Side-chain replacements in an antibody Fv against a DUF1488 protein

The target is a DUF1488 domain-containing protein from Burkholderiaceae, and the sequence used may be one domain of it. The site spans loops, strands and adjoining helices.

Target sequence: MDASFQISDAQSPTLGDYLSFTITDGAVTVPGRISGTALAVLSPDLDRETAFEANRERIRKAAFEMRRINPGLDMINLGSDNFSS

Starting Fv: VH: EVKLLESGPGLVAPSESLSITCTISGFSITYTSISWIRQPPGKGLEWLGVINYRGETLFNSLFKSRLSITRDNSKSQVFLEMDSLQTDDTAMYYCAKRDDEPNKLYWGQGTSVTVSS VL: EIVMTQSPKFMSTSIGDRVNITCKATQNIFNSVTWYQQKPGQSPQALIFLASKRNTGVPARFTGSGSGTDFTLTINNVKSEDLADYFCLQIFNDLVTFGSGTKLEIK

Predicted complex (target, then binder):
């Protein structure tokens, strides 16, 4: 995974159970989301935005893998299953 | 294992209020939202509202004037209040936890509420 | 509000048949649709999430397709245990909306 693959800062949720972010893959951008449950698994004692920042590299890697496996998806949704290993 | 259990009054007289408690076990609710959903007999599902992890709420506009949702994280409970019940409020009432996938819910077993004089 | 229009409301089919149930959203929700099965007397159970991904333990004869606004649940080789109500769900934004449901009967 190279430096041309980046994720943005998390954007505050609406009333939903996730944080949103933007995936930049070279010249292409794709919307991304990570569930609140995934963030709680990653850092159970942190609020969601703090958990996102604390786990940014793990989230970036999970987004990269999802995009590699599913190149046709218009949006990437990360759940706790993306971090079980 | 995540479990949600609804507990309500069973029978309510017309014009009275409904109170239902959702008790959650198997995880901490500190970081999750809880939705309330009902299903009238023989009809489709109706979403009533949601309370997020910060205590903020959003209600279905058809019910907004009659609904209140609150939470107590220390008791692992979420509460639904509905005012001015009529017979067409008879339904199975569910609480549901939003899961890792935004479109996926874990449902409780439901509690039956009958509005009858 | 995102409205989910589901059809048909009722379907009577035979064992071994193929069944299609559709949901249409009033705006682009990407792949943010989940299909539920509700057997009599039970809570709803997720079959397909993210439009096409089978939930754990769901038989391969259940498939989901579509993106954007048009979504289909397909049941191949219908079995007697598939007698249930089926509905779609979206929570792409903060609101939760459901399709009206499809009652599947087996002849």
């Amino acid at each position: 995974m190279d430096a041309s693959f980046q994720i943005s800062d998390a954007q505050s949720p609406t009333l939903g159970d996730y944080l949103s972010f933007t995936i930049t893959d070279g010249a292409v951008t794709v919307p991304g989301r990570i569930s609140g449950t995934a963030l709680a698994v990653l850092s159970p004692d942190l609020d969601r935005e703090t958990a996102f920042e604390a786990n940014r590299e793990r989230i970036r890697k999970a987004a990269f893998e999802m995009r590699r496996i599913n190149p046709g998806l218009d949006m990437i949704n990360l759940g706790s299953d993306n971090f079980s290993s | 294992e995540v479990k949600l259990l609804e507990s309500g009054p069973g029978l309510v007289a017309p014009s009275e209020s409904l109170s239902i408690t959702c008790t959650i076990s198997g995880f901490s609710i500190t970081y999750t939202s809880i939705s309330w959903i009902r299903q009238p007999p023989g009809k489709g599902l109706e979403w009533l509202g949601v309370i997020n992890y910060r205590g903020e709420t959003l209600f279905n506009s058809l019910f907004k004037s009659r609904l209140s949702i609150t939470r107590d994280n220390s008791k692992s409970q979420v509460f639904l209040e509905m005012d001015s019940l009529q017979t067409d409020d008879t339904a199975m009432y569910y609480c549901a936890k939003r899961d890792d996938e935004p479109n996926k819910l874990y449902w409780g077993q439901g509690t039956s509420v009958t509005v009858s004089s | 509000e995102i409205v989910m229009t589901q059809s048909p409301k009722f379907m009577s089919t035979s064992i071994g048949d193929r069944v299609n149930i559709t949901c249409k959203a009033t705006q682009n929700i990407f792949n943010s649709v989940t299909w539920y099965q509700q057997k009599p007397g039970q809570s709803p159970q997720a079959l397909i999430f993210l439009a096409s991904k089978r939930n754990t333990g769901v038989p391969a004869r259940f498939t989901g397709s579509g993106s954007g606004t048009d979504f289909t649940l397909t049941i191949n080789n219908v079995k007697s245990e598939d007698l249930a109500d089926y509905f779609c769900l979206q929570i792409f934004n903060d609101l939760v909306t459901f399709g009206s449901g499809t009652k599947l009967e087996i002849k």

All structures and binding changes are computed, not measured, with each outcome reflecting how a model scores the predicted interface. Binder residues are labelled heavy or light and numbered sequentially along each chain; unlabelled residues belong to the target.

1. With valine in place of heavy Glu101, in CDR-H3, the mutant is predicted to bind about as well as the starting design. The glutamate only grazes Ser35 and Asn77, and valine makes no lasting contact, so the charge seems to matter little in this pose. The start remains the running best.

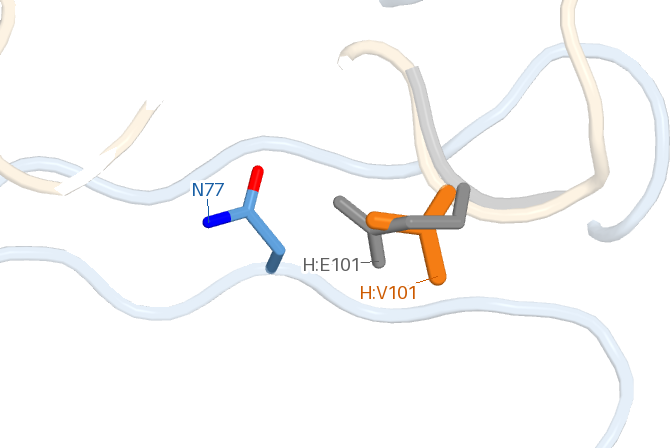
Valine (orange) in place of heavy Glu101 (gray), with target Asn77 (blue). Dashes in these pictures mark polar contacts in a single prediction; the text follows the consensus of the predictions, so the two can differ.

2. Methionine in place of heavy Ser33 and serine in place of light Asn31 leave predicted binding essentially unchanged. In CDR-H1, heavy Met33 trades hydrogen bonds to Asp17 for packing against Gly16 and Asp17. Light Ser31 hydrogen-bonds to Asp74, where asparagine made only marginal contacts nearby. Gains and losses may cancel, and neither replacement is kept.

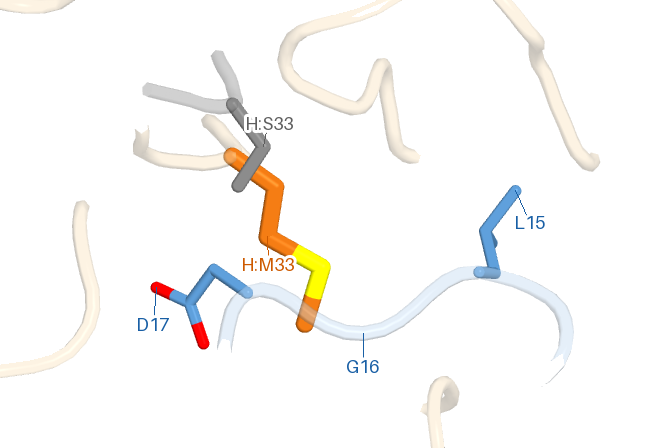
Methionine in place of heavy Ser33, with target Leu15, Gly16 and Asp17.

3. Tryptophan in place of heavy Asp99 comes out about level in the prediction. Neither residue holds a contact with the target, which probably explains why so large a chemical change in CDR-H3 does so little. The running best stands.

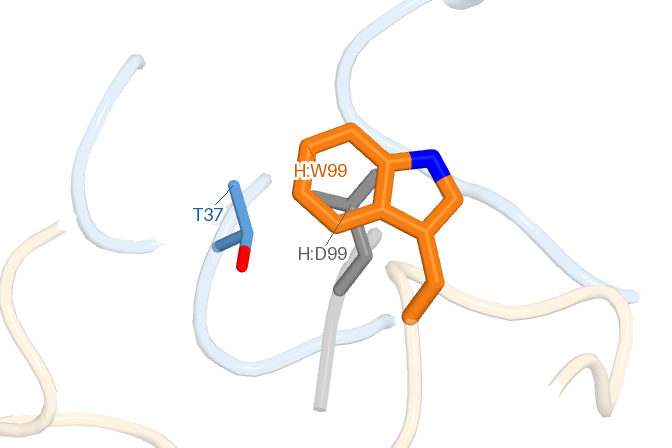
Tryptophan in place of heavy Asp99, with target Thr37.

4. A mutant with leucine in place of both heavy Tyr31 and light Phe92, and asparagine in place of both heavy Ser33 and heavy Leu58, is predicted to bind worse. The original residues supply packing against Ala40, Leu15 and Met75, and hydrogen bonds to partners including Asp17 and Arg48. The mutant cannot be placed reliably on the target, so its contacts offer no explanation, and it is dropped.

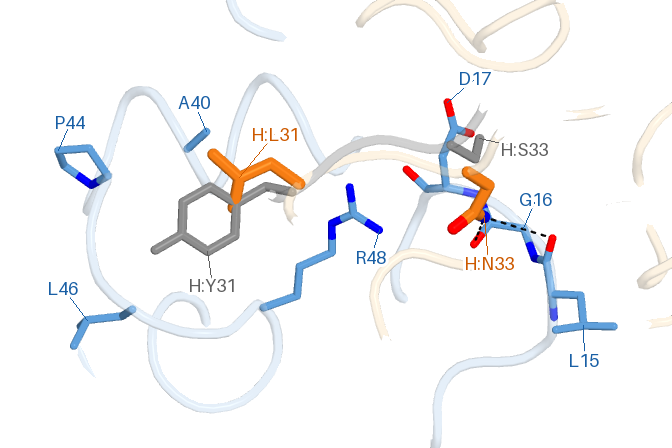
Leucine in place of heavy Tyr31 and asparagine in place of heavy Ser33, with target Asp17, Ala40, Pro44 and Arg48.

5. With phenylalanine in place of heavy Arg98, the Fv is predicted to bind more tightly. Arginine lies against Asp17 and Tyr18, and the ring covers Gly16 too, suggesting that this patch favors a flat, nonpolar face over a positive charge. The pose shifts: heavy Val50 meets Leu15 and heavy Arg54 hydrogen-bonds to Ser12, while heavy Tyr31 leaves Ala40 and heavy Leu58 leaves Leu15. This mutant becomes the running best.

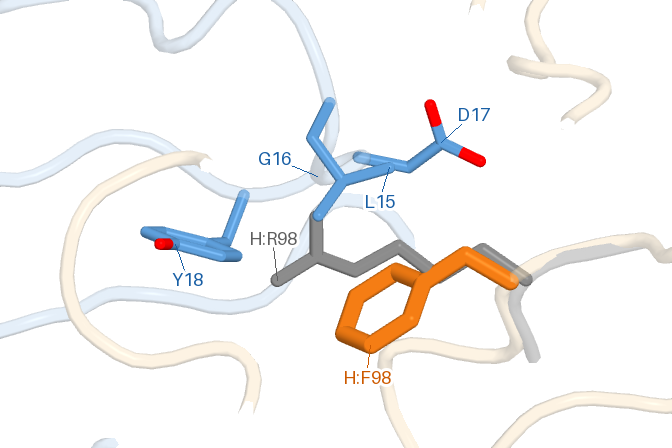
Phenylalanine in place of heavy Arg98, the old binder overlaid on the new pose, with target Leu15 to Tyr18.

6. Glutamine in place of heavy Asn103, tyrosine in place of light Phe30 and valine in place of light Leu95 together come out ahead in the prediction. Asparagine had no stable contact, whereas glutamine, one methylene longer, rests against Tyr18 and hydrogen-bonds to Arg33 and Asn77. Light Tyr30 retains the packing against Pro31, Asp74 and Met75, and light Val95 stays peripheral. The added reach is a plausible cause, though it is not tested alone. All three carry forward.

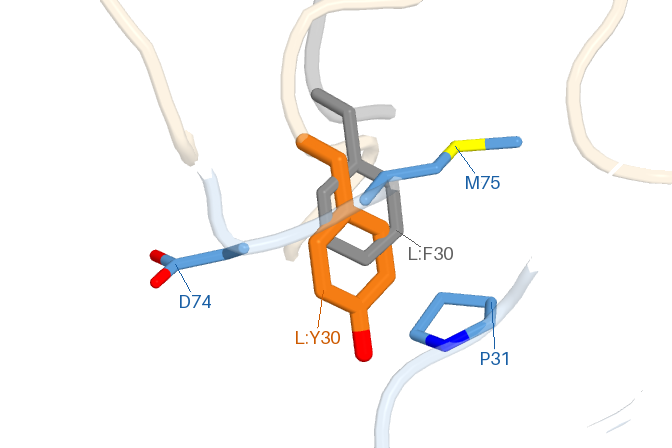
Tyrosine in place of light Phe30, with target Pro31, Asp74 and Met75.

7. The mutant with tyrosine in place of light Phe92 and alanine in place of light Val96 is superior by the score. Tyrosine preserves the Met75 packing and a backbone hydrogen bond to Arg33, while the smaller alanine draws back from Leu15. Heavy Val50 gains contact with Thr14 as heavy Asn52 loses a hydrogen bond there. These contacts do not clearly explain the gain. Both replacements are kept.

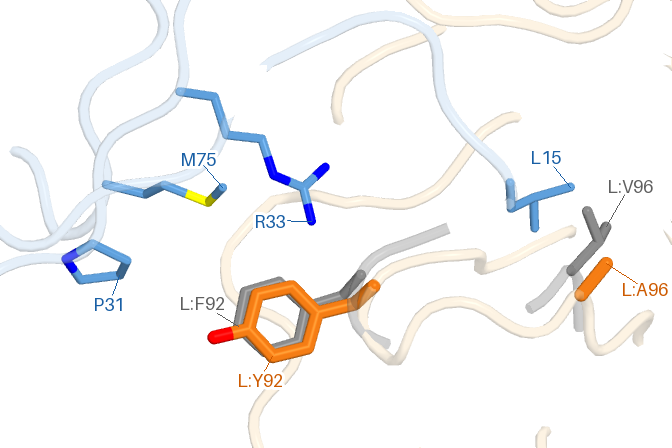
Tyrosine in place of light Phe92 and alanine in place of light Val96, with target Leu15, Arg33 and Met75.

8. Leucine in place of heavy Ile29, lysine in place of heavy Arg54, aspartate in place of heavy Glu101 and phenylalanine in place of light Val95 give a mutant predicted to bind far worse. Heavy Glu101 by now engages Ser35, Thr37, Gly79 and Ser80, and the shorter aspartate loses Ser35. Lysine preserves a salt bridge to Glu49, and the other two positions make little or no contact. Heavy Val50 and light Asp94 also lose contacts with Thr14. No single cause stands out, and the set is discarded.

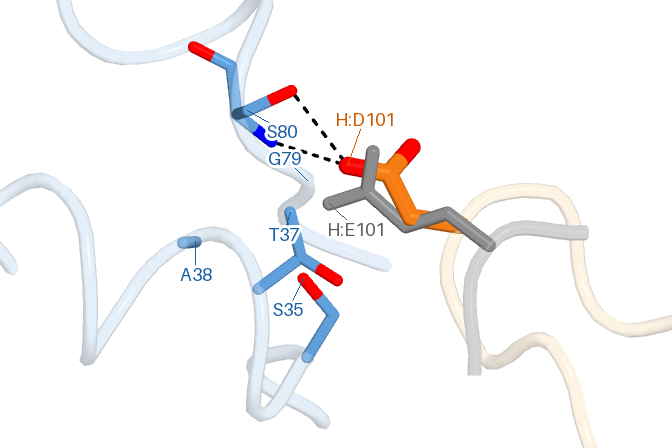
Aspartate in place of heavy Glu101, with target Ser35, Thr37, Gly79 and Ser80.

9. Histidine in place of heavy Ser33 and threonine in place of heavy Asp100 come out far behind in the prediction. Histidine bonds to the Thr14 and Gly16 backbone but gives up serine's hydrogen bonds to Asp17. Threonine forfeits those to Gly36 and Thr37, a helical stretch whose backbone probably suits a carboxylate. Either loss could matter, and the running best is unchanged.

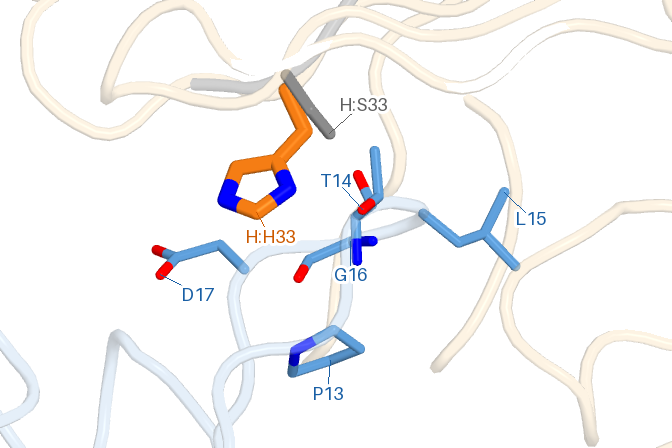
Histidine in place of heavy Ser33, with target Pro13 to Asp17.

10. With glycine in place of heavy Tyr31, lysine in place of heavy Arg54, aspartate in place of heavy Glu101 and leucine in place of light Ile91, the Fv is predicted to bind more weakly. Glycine loses the backbone hydrogen bond to Arg48, while the other three keep most contacts. Heavy Phe98 leaves Gly16, Asp17 and Tyr18, which may outweigh a new salt bridge from heavy Lys97 to Asp17. The mutant is set aside.

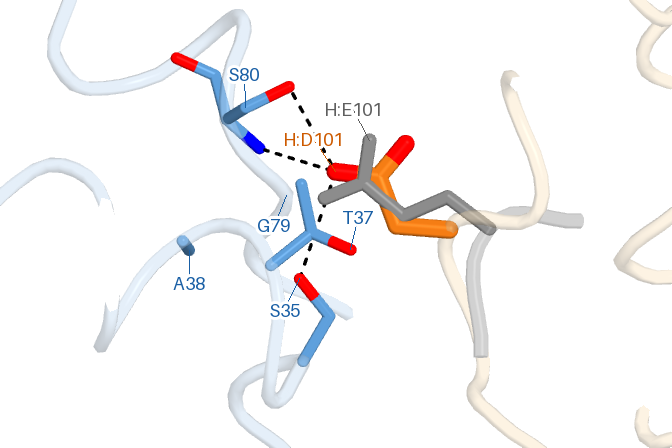
Aspartate in place of heavy Glu101, with target Ser35, Thr37 and Ser80.

11. Histidine in place of heavy Ser33, isoleucine in place of heavy Asn52, glutamine in place of light Tyr30 and phenylalanine in place of light Leu50 are together far inferior by the score. No trustworthy pose emerges. Disturbing serine's bonds to Asp17 or removing the ring from Pro31 and Met75 could be responsible, but this is conjecture. None is retained.

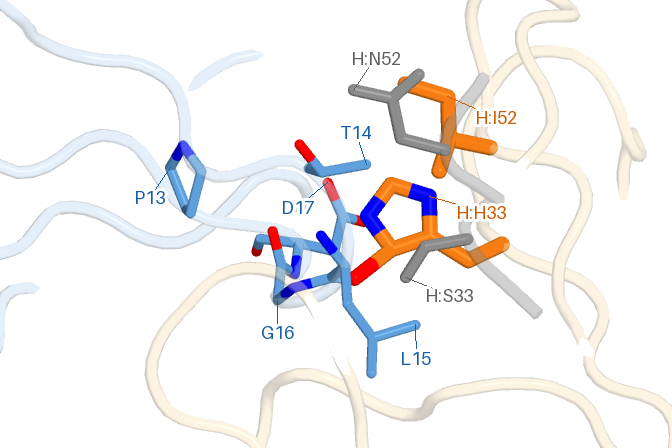
Histidine in place of heavy Ser33 and isoleucine in place of heavy Asn52, with target Pro13 to Asp17.

12. A mutant carrying lysine in place of heavy Arg54, histidine in place of heavy Asp100 and isoleucine in place of light Asp94 is predicted to bind much more weakly. The pose moves, and the Glu49 salt bridge and the bonds to Gly36 and Thr37 disappear. Isoleucine's side chain cannot reproduce aspartate's hydrogen bonds to Thr14 and Leu15. New packing against Tyr18 and Leu15 apparently fails to compensate, and the running best stays.

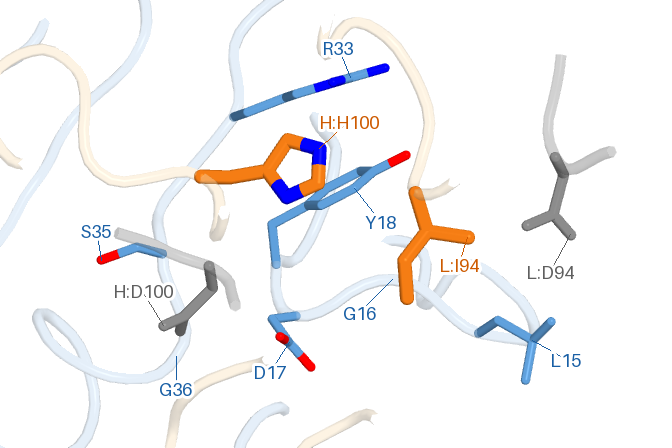
Histidine in place of heavy Asp100 and isoleucine in place of light Asp94, with target Leu15, Tyr18, Ser35 and Gly36.

13. Threonine in place of heavy Tyr31, histidine in place of heavy Thr32, aspartate in place of heavy Glu101 and valine in place of light Ile29 yield a mutant predicted to bind better. Threonine keeps the backbone bond to Arg48, aspartate here keeps all of glutamate's contacts, and the other two make little or no contact. Heavy Asn52 and light Asn31 gain hydrogen bonds to the backbones of Thr14 and Met75 respectively, while light Tyr92 loses Arg33 and Met75. The benefit may therefore be indirect. All four join the running best.

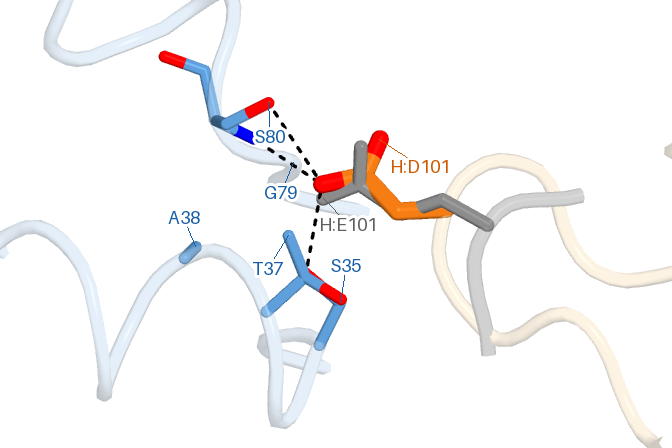
Aspartate in place of heavy Glu101, with target Ser35, Thr37, Gly79 and Ser80.

14. With glycine in place of heavy Thr31, lysine in place of heavy Glu56, and leucine in place of both heavy Gln103 and light Ile91, the mutant falls far behind in the prediction. Glycine keeps the Arg48 bond and lysine meets Thr14. However, nonpolar heavy Leu103 loses Tyr18 and the hydrogen bonds to Arg33 and Asn77, light Leu91 loses Leu15, and heavy Asp100 sits near the like-charged Asp17. Any of these may contribute, and nothing carries forward.

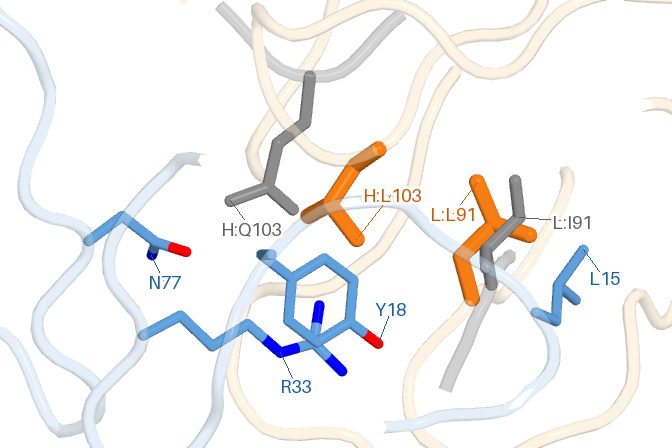
Leucine in place of both light Ile91 and heavy Gln103, with target Leu15, Tyr18, Arg33 and Asn77.

15. Glutamate in place of heavy Gln103, valine in place of light Ser32 and leucine in place of light Ile91 are together predicted to bind far worse. Glutamate forms a salt bridge with Arg33 but loses Asn77. Valine exchanges a hydrogen bond to Arg33 for packing against Met75, which light Asn31 releases, and leucine again loses Leu15. The new charge pair seems not to offset these losses, and the mutant is dropped.

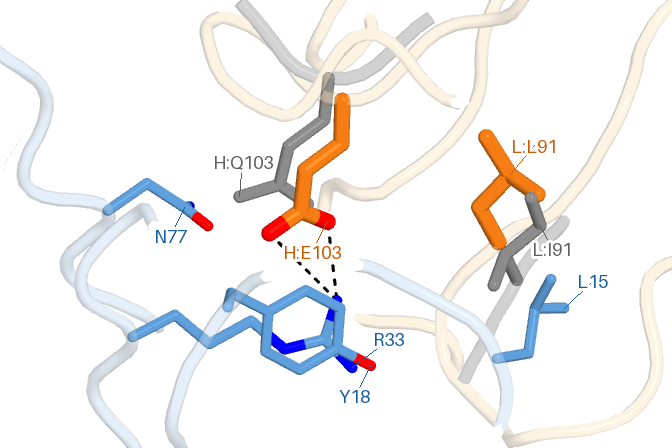
Glutamate in place of heavy Gln103 and leucine in place of light Ile91, with target Leu15, Tyr18, Arg33 and Asn77.

The best design overall is mutant 13, which has a confidently modelled interface and is predicted to bind far better than the start. It carries heavy Thr31, His32, Phe98, Asp101 and Gln103, and light Val29, Tyr30, Tyr92, Val95 and Ala96.

Final Fv: VH: EVKLLESGPGLVAPSESLSITCTISGFSITTHSISWIRQPPGKGLEWLGVINYRGETLFNSLFKSRLSITRDNSKSQVFLEMDSLQTDDTAMYYCAKFDDDPQKLYWGQGTSVTVSS VL: EIVMTQSPKFMSTSIGDRVNITCKATQNVYNSVTWYQQKPGQSPQALIFLASKRNTGVPARFTGSGSGTDFTLTINNVKSEDLADYFCLQIYNDVATFGSGTKLEIK

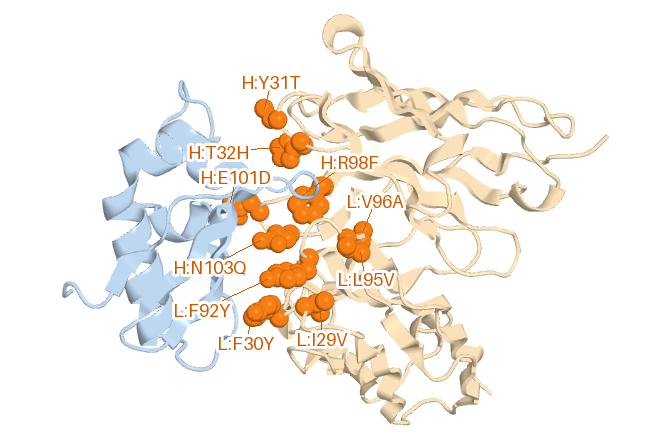
The final complex, with the target pale blue, the binder pale orange and side chains that differ from the start as orange spheres.

Against this target, the predictions favor an aromatic ring at heavy 98 over Gly16 to Tyr18, the only gain traced to a single replacement. The other preferences are inferred from contacts and combined replacements. Leu15 suits nonpolar neighbors (heavy Trp47, heavy Val50 and light Ile91), and Pro31 and Met75 suit a ring at light 30.

The favored polar contacts come from serine at heavy 33 to Asp17, aspartate at heavy 100 to Gly36 and Thr37, and either acidic residue at heavy 101 to Ser35 and Ser80. Glutamine at heavy 103 spans Arg33 and Asn77, arginine at heavy 54 pairs with Glu49, and aspartate at light 94 holds the Thr14 and Leu15 backbone.

The predictions generally discourage trading these hydrogen bonds for bulk, although methionine at heavy 33 is tolerated in an early mutant. Histidine at heavy 33, glycine at heavy 31, lysine at heavy 54 and leucine at light 91 recur only in mutants predicted to bind worse, so they are best avoided, though none is tested alone.